Q: The target is a Ryanodine receptor Ryr domain-containing protein from Flavobacterium: MKKEEIKNYIENQNEIIELVSEQVHNHWMIWAKELLQSEPNISIERRTRWKDECFMDYKDLSEEMKNLDRKFATEIVKTIFKK

The starting antibody Fv, numbered sequentially along each chain (H: heavy, L: light; target residues unprefixed), is: VH: EVQLVESGGGLIQPGGSLRLSCVVSGFTISKTSTSWIRQAPGKGLEWVSVITEGGRLLYADSVKGRFTISRDSSQNTLYLQMNSLRAEDTAVYYCARIDLEYYAWGQGTLVTVSS VL: DIQMTQSPSPLSASVGDRVTITCQASQDVVYGLNWYQQKPGKAPKLLIHDAQTLQAGVPSRFSGSGSGTDFTFTISSLQPEDIATYYCQQGEMFPATFGGGTKVEIK

A model of the two together, with the target as the first chain:
Amino acid sequence: MKKEEIKNYIENQNEIIELVSEQVHNHWMIWAKELLQSEPNISIERRTRWKDECFMDYKDLSEEMKNLDRKFATEIVKTIFKK
Amino acid sequence: EVQLVESGGGLIQPGGSLRLSCVVSGFTISKTSTSWIRQAPGKGLEWVSVITEGGRLLYADSVKGRFTISRDSSQNTLYLQMNSLRAEDTAVYYCARIDLEYYAWGQGTLVTVSS
Amino acid sequence: DIQMTQSPSPLSASVGDRVTITCQASQDVVYGLNWYQQKPGKAPKLLIHDAQTLQAGVPSRFSGSGSGTDFTFTISSLQPEDIATYYCQQGEMFPATFGGGTKVEIK
Repeated sequence: MKKEEIKNYIENQNEIIELVSEQVHNHWMIWAKELLQSEPNISIERRTRWKDECFMDYKDLSEEMKNLDRKFATEIVKTIFKK
Repeated sequence: EVQLVESGGGLIQPGGSLRLSCVVSGFTISKTSTSWIRQAPGKGLEWVSVITEGGRLLYADSVKGRFTISRDSSQNTLYLQMNSLRAEDTAVYYCARIDLEYYAWGQGTLVTVSS
Repeated sequence: DIQMTQSPSPLSASVGDRVTITCQASQDVVYGLNWYQQKPGKAPKLLIHDAQTLQAGVPSRFSGSGSGTDFTFTISSLQPEDIATYYCQQGEMFPATFGGGTKVEIK
């Protein structure tokens, strides 16, 4: 592969990882919000931390939080493009 | 009793700067998410910025790069530094808690950006 | 961001009428759907939080209902003092977002 083709391939993989990471985050938010609604005994500290760190669109997450999603997304992408 | 009191509004020319203050009582500013909300004359409520309990700073796209939210825990005060002001920034600016279980608003301070 | 679409705007009604305002969210709002009343020159006043819970001291003619993406605010019998602009708001996700407002006027 030429140097420019390798660069384009890597950039496409990173873009796919970001798109998958966004969906991983959206799915987790659905689950987390349903848990908070169904479990009234969850502490105020946990509810506050989840909102403070996580209840926003993926683009607004800290890099630390995005990296948690990216780890999962990377494994999904590897599985999809295996072989 | 929870109170939020805004100050620092006034008349300013386009391109100018103002710093708004919000002195809070009845809660600790560093342990809560506190927002700036604005309302242009005759218009609806618009979220401007928030500093979260954890210190995350979020801004509306219309003010990014021009406005800076901050807080001073020792003074129990929230600030909004507004630079490069434009006519469309003309509004009453409210300091508010509107997230989670607490709901409190200040009285607002008027910012007018006009020649 | 969760976009909030509010209707009608404006609204004219007679004293004693049942007034209904609706709010649609661009995605599910599980908790933290609020309704505010704002009179000219005043800060917004919270009337209802979590879709249906009345704030202390709010008259029982005010009510809220709905879930998911569709929410309703009702004044069962409009009074002259209810002339105001009403806003829905979600505080579930950052940023908090507001409906466009419904100005309620007396005919």

A: Every structure and binding effect here is a computer prediction, not a measurement.

Q: H:Thr52 hydrogen-bonds to Asp52, and L:Gly91 to Lys51 through a backbone contact. Does H:T52N/L:G91D do anything to binding?

A: Yes, it is predicted to strengthen it, making this the incumbent. H:Asn52 hydrogen-bonds to the Asp52 backbone, while L:Asp91 adds a salt bridge to Lys51. That charge pairing plausibly helps, though the substitutions arrive together.

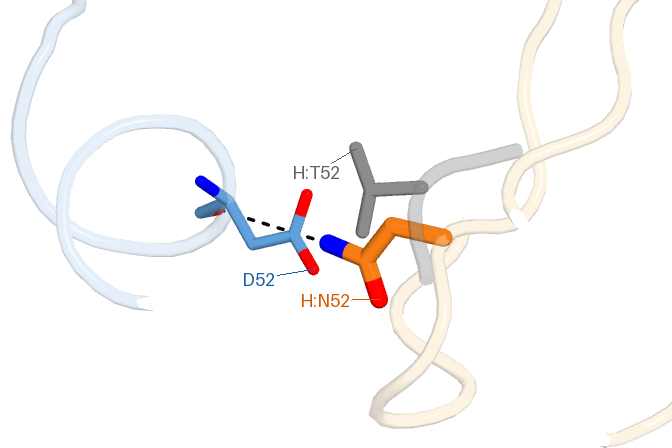
H:T52N beside Asp52, with the old side chain gray, the new one orange and target residues blue. Dashes in these pictures mark polar contacts in a single prediction; the description keeps to bonds found in a majority of the models.

Q: H:Leu58 grazes Asp60, and L:Asp28 rests against Lys33 with a backbone hydrogen bond. Before I order H:L58D/L:D28W, does it hurt binding?

A: Yes, predicted binding suffers badly. Neither new residue holds a contact, and the L:Asp91 salt bridge disappears. An acid near Asp60 may be repelled, and tryptophan lacks a charge to complement Lys33.

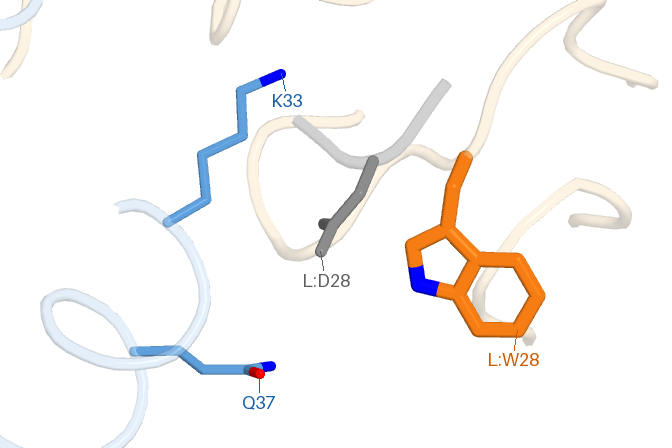
L:D28W with Lys33 and Gln37.

Q: H:Gly54 only brushes Asp52, and L:Ala96 has no lasting contact. Is H:G54R/L:A96R an improvement?

A: Yes, a predicted improvement, and the new incumbent. Both arginines form salt bridges with Asp52, and H:Arg54 also pairs with Glu53. This acidic patch seems to welcome positive charge, though either arginine could be responsible.

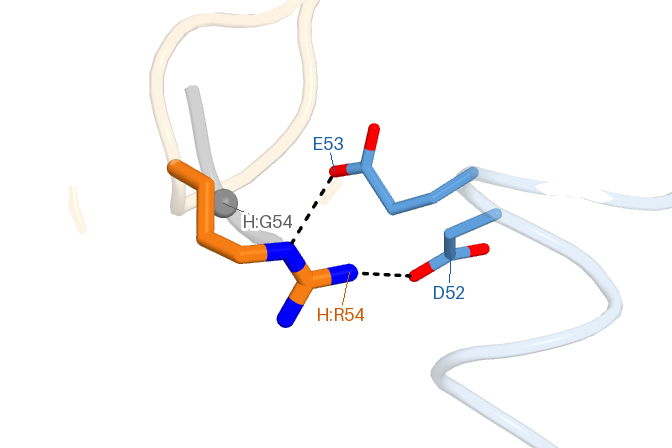
H:G54R with Asp52 and Glu53.

Q: H:Asn52 now hydrogen-bonds to Glu53. Might the H:N52T mutant be expected to bind more poorly?

A: No, binding should be similar, and the incumbent stays. Threonine trades that bond for packing against Asp52, apparently an even exchange.

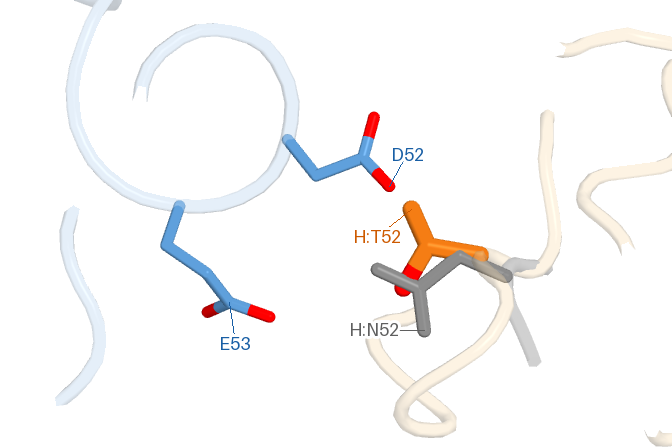
H:N52T with Asp52 and Glu53.

Q: With H:Asn52 bonded to Glu53 and L:Asp91 paired with Lys51, how would H:N52T/L:D91R change engagement?

A: It weakens predicted engagement. H:Thr52 again lies against Asp52, but L:Arg91 puts positive charge beside Lys51, and the binder shifts. Since H:N52T alone is neutral, the charge reversal is the likely cause.

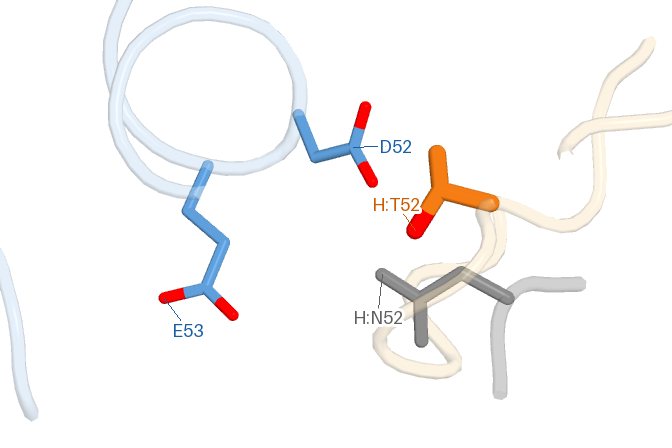
H:N52T, from the double mutant, with Asp52 and Glu53.

Q: Does H:N52F/L:D28G, replacing the residues that hydrogen-bond to Glu53 and Lys33, affect binding?

A: Yes, the model has it weakening. H:Phe52 leans on Asp52, L:Gly28 lets go of Lys33, and salt bridges to Arg47, Lys59 and Asp60 vanish elsewhere. Either the added bulk or the lost Lys33 contact could be to blame.

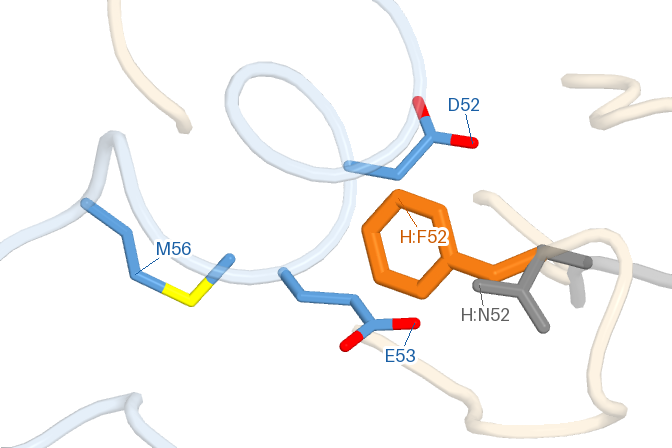
H:N52F with Asp52, Glu53 and Met56.

Q: In the incumbent, H:Leu58 sits against Met56. Before H:L58Y goes on the order sheet, does it hurt binding?

A: Yes, predicted binding suffers severely. The mutant has no reliable placement on the target, so contacts cannot explain it. Perhaps tyrosine's rigid ring does not fit where leucine does.

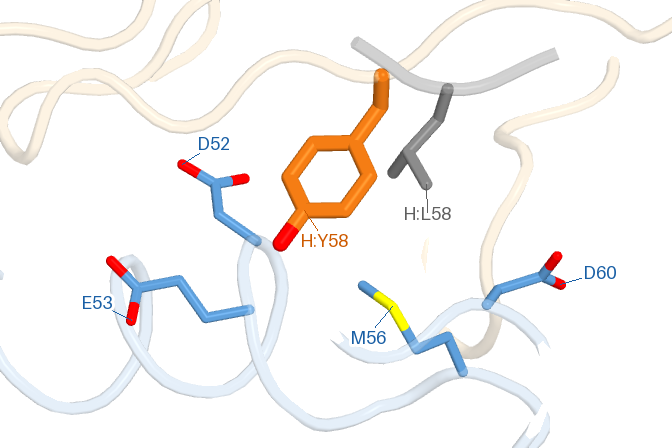
H:L58Y with Asp52, Glu53, Met56 and Asp60.

Q: Alongside that H:Leu58 contact with Met56, L:Asp50 forms a salt bridge with Arg47. Does H:L58V/L:D50G improve binding?

A: No, it is a predicted regression. The shorter valine scarcely reaches Met56, and glycine gives up Arg47. Either loss might account for it.

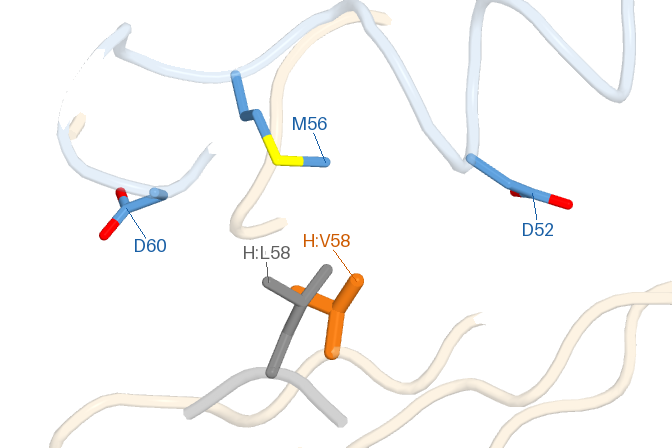
H:L58V with Asp52, Met56 and Asp60.

Q: L:Val30 nestles against Lys33, Leu36 and Gln37, and L:Tyr31 against Arg47. Might L:V30E/L:Y31D bind more poorly?

A: Yes, far poorer binding is expected. L:Glu30 keeps only Gln37, L:Asp31 finds no stable partner, and neighboring L:Asp28 loses Lys33. Despite its positive charges, this surface seems to need packing that these acids cannot supply.

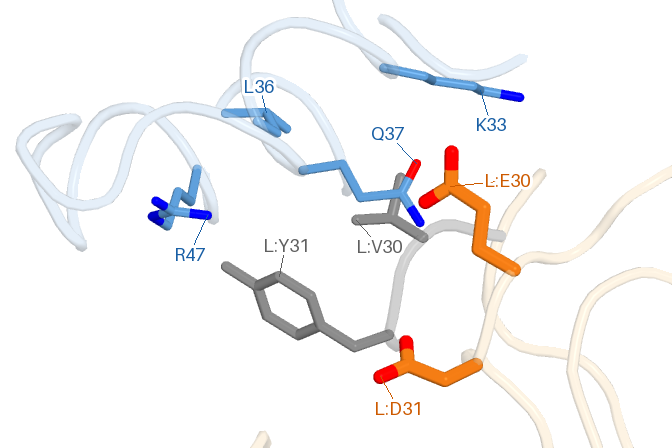
L:V30E/L:Y31D with Lys33, Leu36, Gln37 and Arg47.

Q: L:Glu92 makes salt bridges with Arg47 and Lys51 and lies against Lys51 and Phe55. How would L:E92L change engagement?

A: It strengthens predicted engagement and becomes the incumbent. Leucine gives up the salt bridges but fits against Lys33, Lys51 and Phe55. The aromatic ring and the lysines' hydrocarbon stems probably form a greasy patch better suited to a nonpolar side chain.

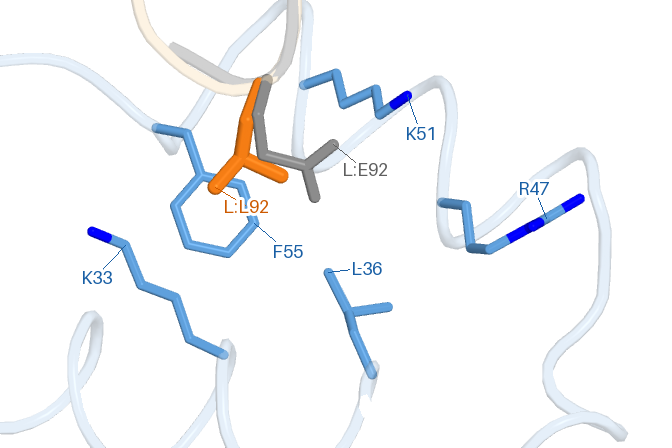
L:E92L with Lys33, Leu36, Arg47, Lys51 and Phe55.

Q: H:Asn52 still bonds to Glu53, while H:Arg56 hydrogen-bonds to the Asp60 backbone and touches Ser62. Does H:N52T/H:R56N do anything to binding?

A: Not really; it is predicted to be neutral, so the incumbent stands. H:Thr52 meets Asp52 and keeps the Glu53 bond, while H:Asn56 makes only glancing contacts. The arginine appears dispensable, or small gains nearby offset its loss.

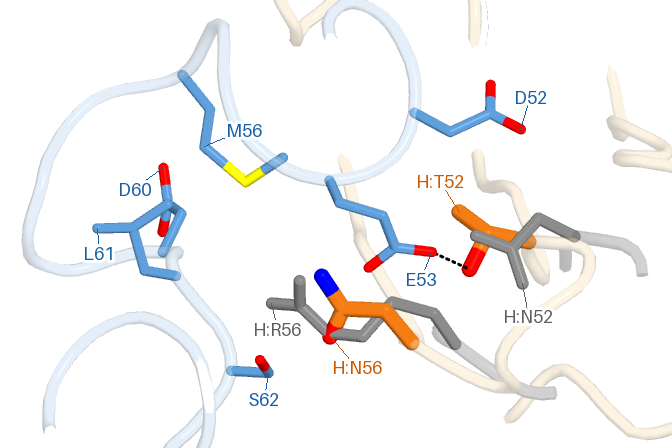
H:N52T/H:R56N with Asp52, Glu53, Met56, Asp60, Leu61 and Ser62.

Q: H:Leu58 covers Met56, and L:Val30 meets Lys33, Leu36 and Gln37. If I order H:L58K/L:V30H, does binding suffer?

A: Yes, heavily, by prediction. No dependable binding arrangement emerges, leaving no contacts to interpret. Both substitutions put polar groups at nonpolar packing sites, and either could be at fault.

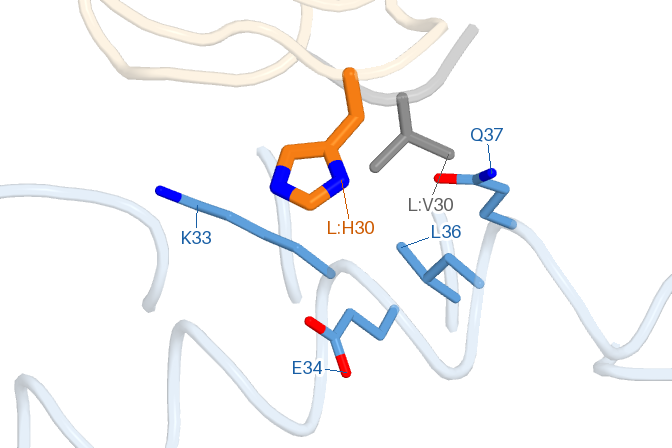
L:V30H with Lys33, Glu34, Leu36 and Gln37.

Q: L:Leu92 is wedged among Lys33, Lys51 and Phe55. Does L:L92P represent an improvement?

A: No, a large predicted regression. Proline only skims those residues, and heavy-chain contacts with Met56 and Lys59 go too. It probably lacks leucine's reach and may distort the loop.

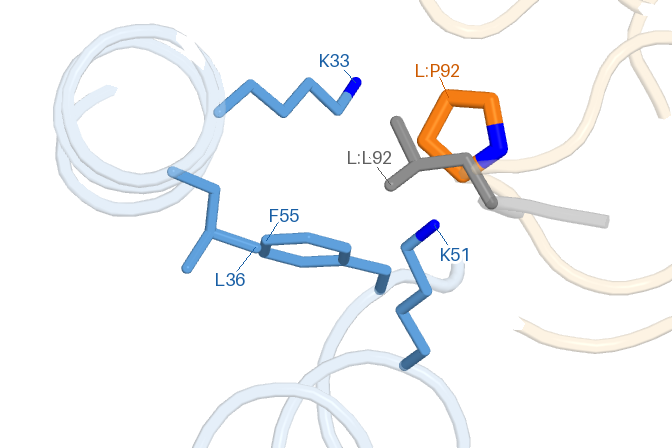
L:L92P with Lys33, Leu36, Lys51 and Phe55.

Q: Isoleucine's side chain cannot make the H:Asn52 hydrogen bond to Glu53. Might H:N52I bind more poorly?

A: No, similar binding is expected, and the incumbent remains. Isoleucine rests on Asp52 instead. Together with threonine, this suggests that modest side chains suffice here, polar or not.

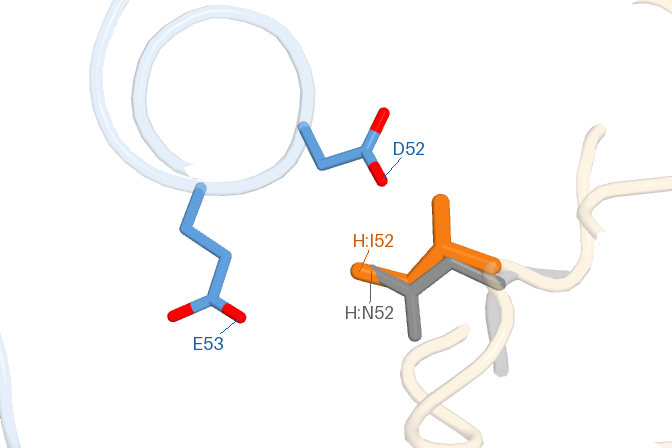
H:N52I with Asp52 and Glu53.

Q: H:Asn52 bonds to Glu53, and L:Met93 lies among Met29, Phe55 and Met56. How would H:N52W/L:M93Y change engagement?

A: It greatly weakens modelled engagement. H:Trp52 touches Asp52, and L:Tyr93 retains only Phe55. Flexible methionine may fill that hydrophobic site better than a ring, though tryptophan's bulk could also matter.

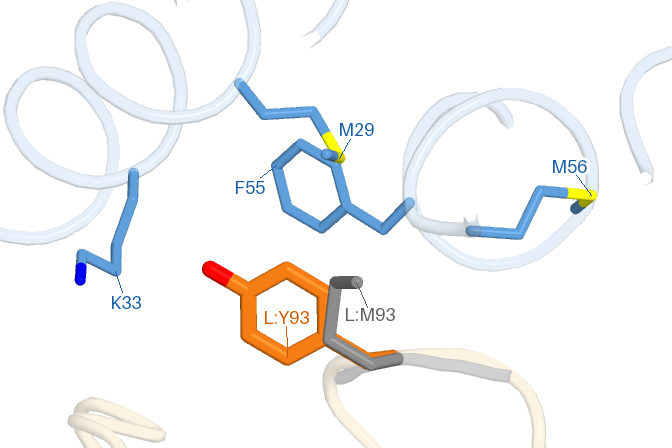
L:M93Y with Met29, Lys33, Phe55 and Met56.

Q: Which design is best overall?

A: The one carrying H:T52N/H:G54R/L:G91D/L:E92L/L:A96R. It is predicted to bind far better than the start, with moderate confidence in its interface: VH: EVQLVESGGGLIQPGGSLRLSCVVSGFTISKTSTSWIRQAPGKGLEWVSVINERGRLLYADSVKGRFTISRDSSQNTLYLQMNSLRAEDTAVYYCARIDLEYYAWGQGTLVTVSS VL: DIQMTQSPSPLSASVGDRVTITCQASQDVVYGLNWYQQKPGKAPKLLIHDAQTLQAGVPSRFSGSGSGTDFTFTISSLQPEDIATYYCQQDLMFPRTFGGGTKVEIK

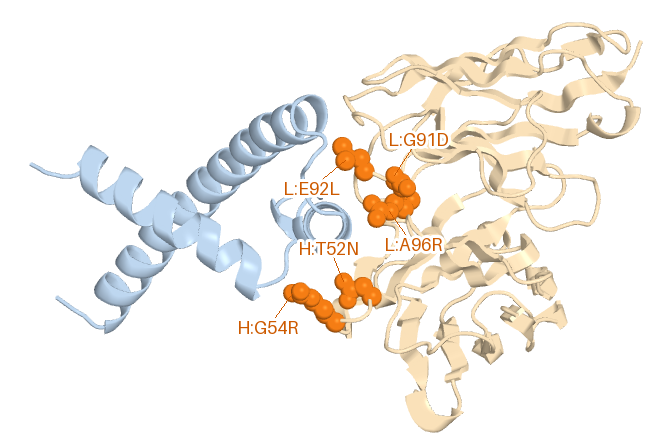
The whole final complex, with the target pale blue, the binder pale orange and side chains that differ from the start as orange spheres.

Q: What does this target want from a binder?

A: The predictions favor nonpolar packing flanked by matched charges. The light chain's third loop is central: L:Leu92 meets Phe55 and the lysines beside it, L:Met93 reaches Met29, Phe55 and Met56, and L:Phe94 covers Met56 while bonding backbone to backbone with Phe55. H:Leu58 adds to the Met56 contact, and L:Val30 and L:Tyr31 hold the helix around Gln37.

Acidic side chains suit L:91 and L:28, facing Lys51 and Lys33, and arginine suits L:96, facing Asp52. H:Arg54 arrives with that arginine but has no steady contact in the final model. H:52 accepts asparagine, threonine or isoleucine, and H:56 appears tolerant.

The predictions disfavor proline at L:92, tyrosine at H:58 and positive charge at L:91. Other replacements of H:Leu58, aromatics at H:52 or L:93, and changes to L:Asp28, L:Val30, L:Tyr31 or L:Asp50 also fare poorly, but only as parts of double mutants, so their individual costs are uncertain.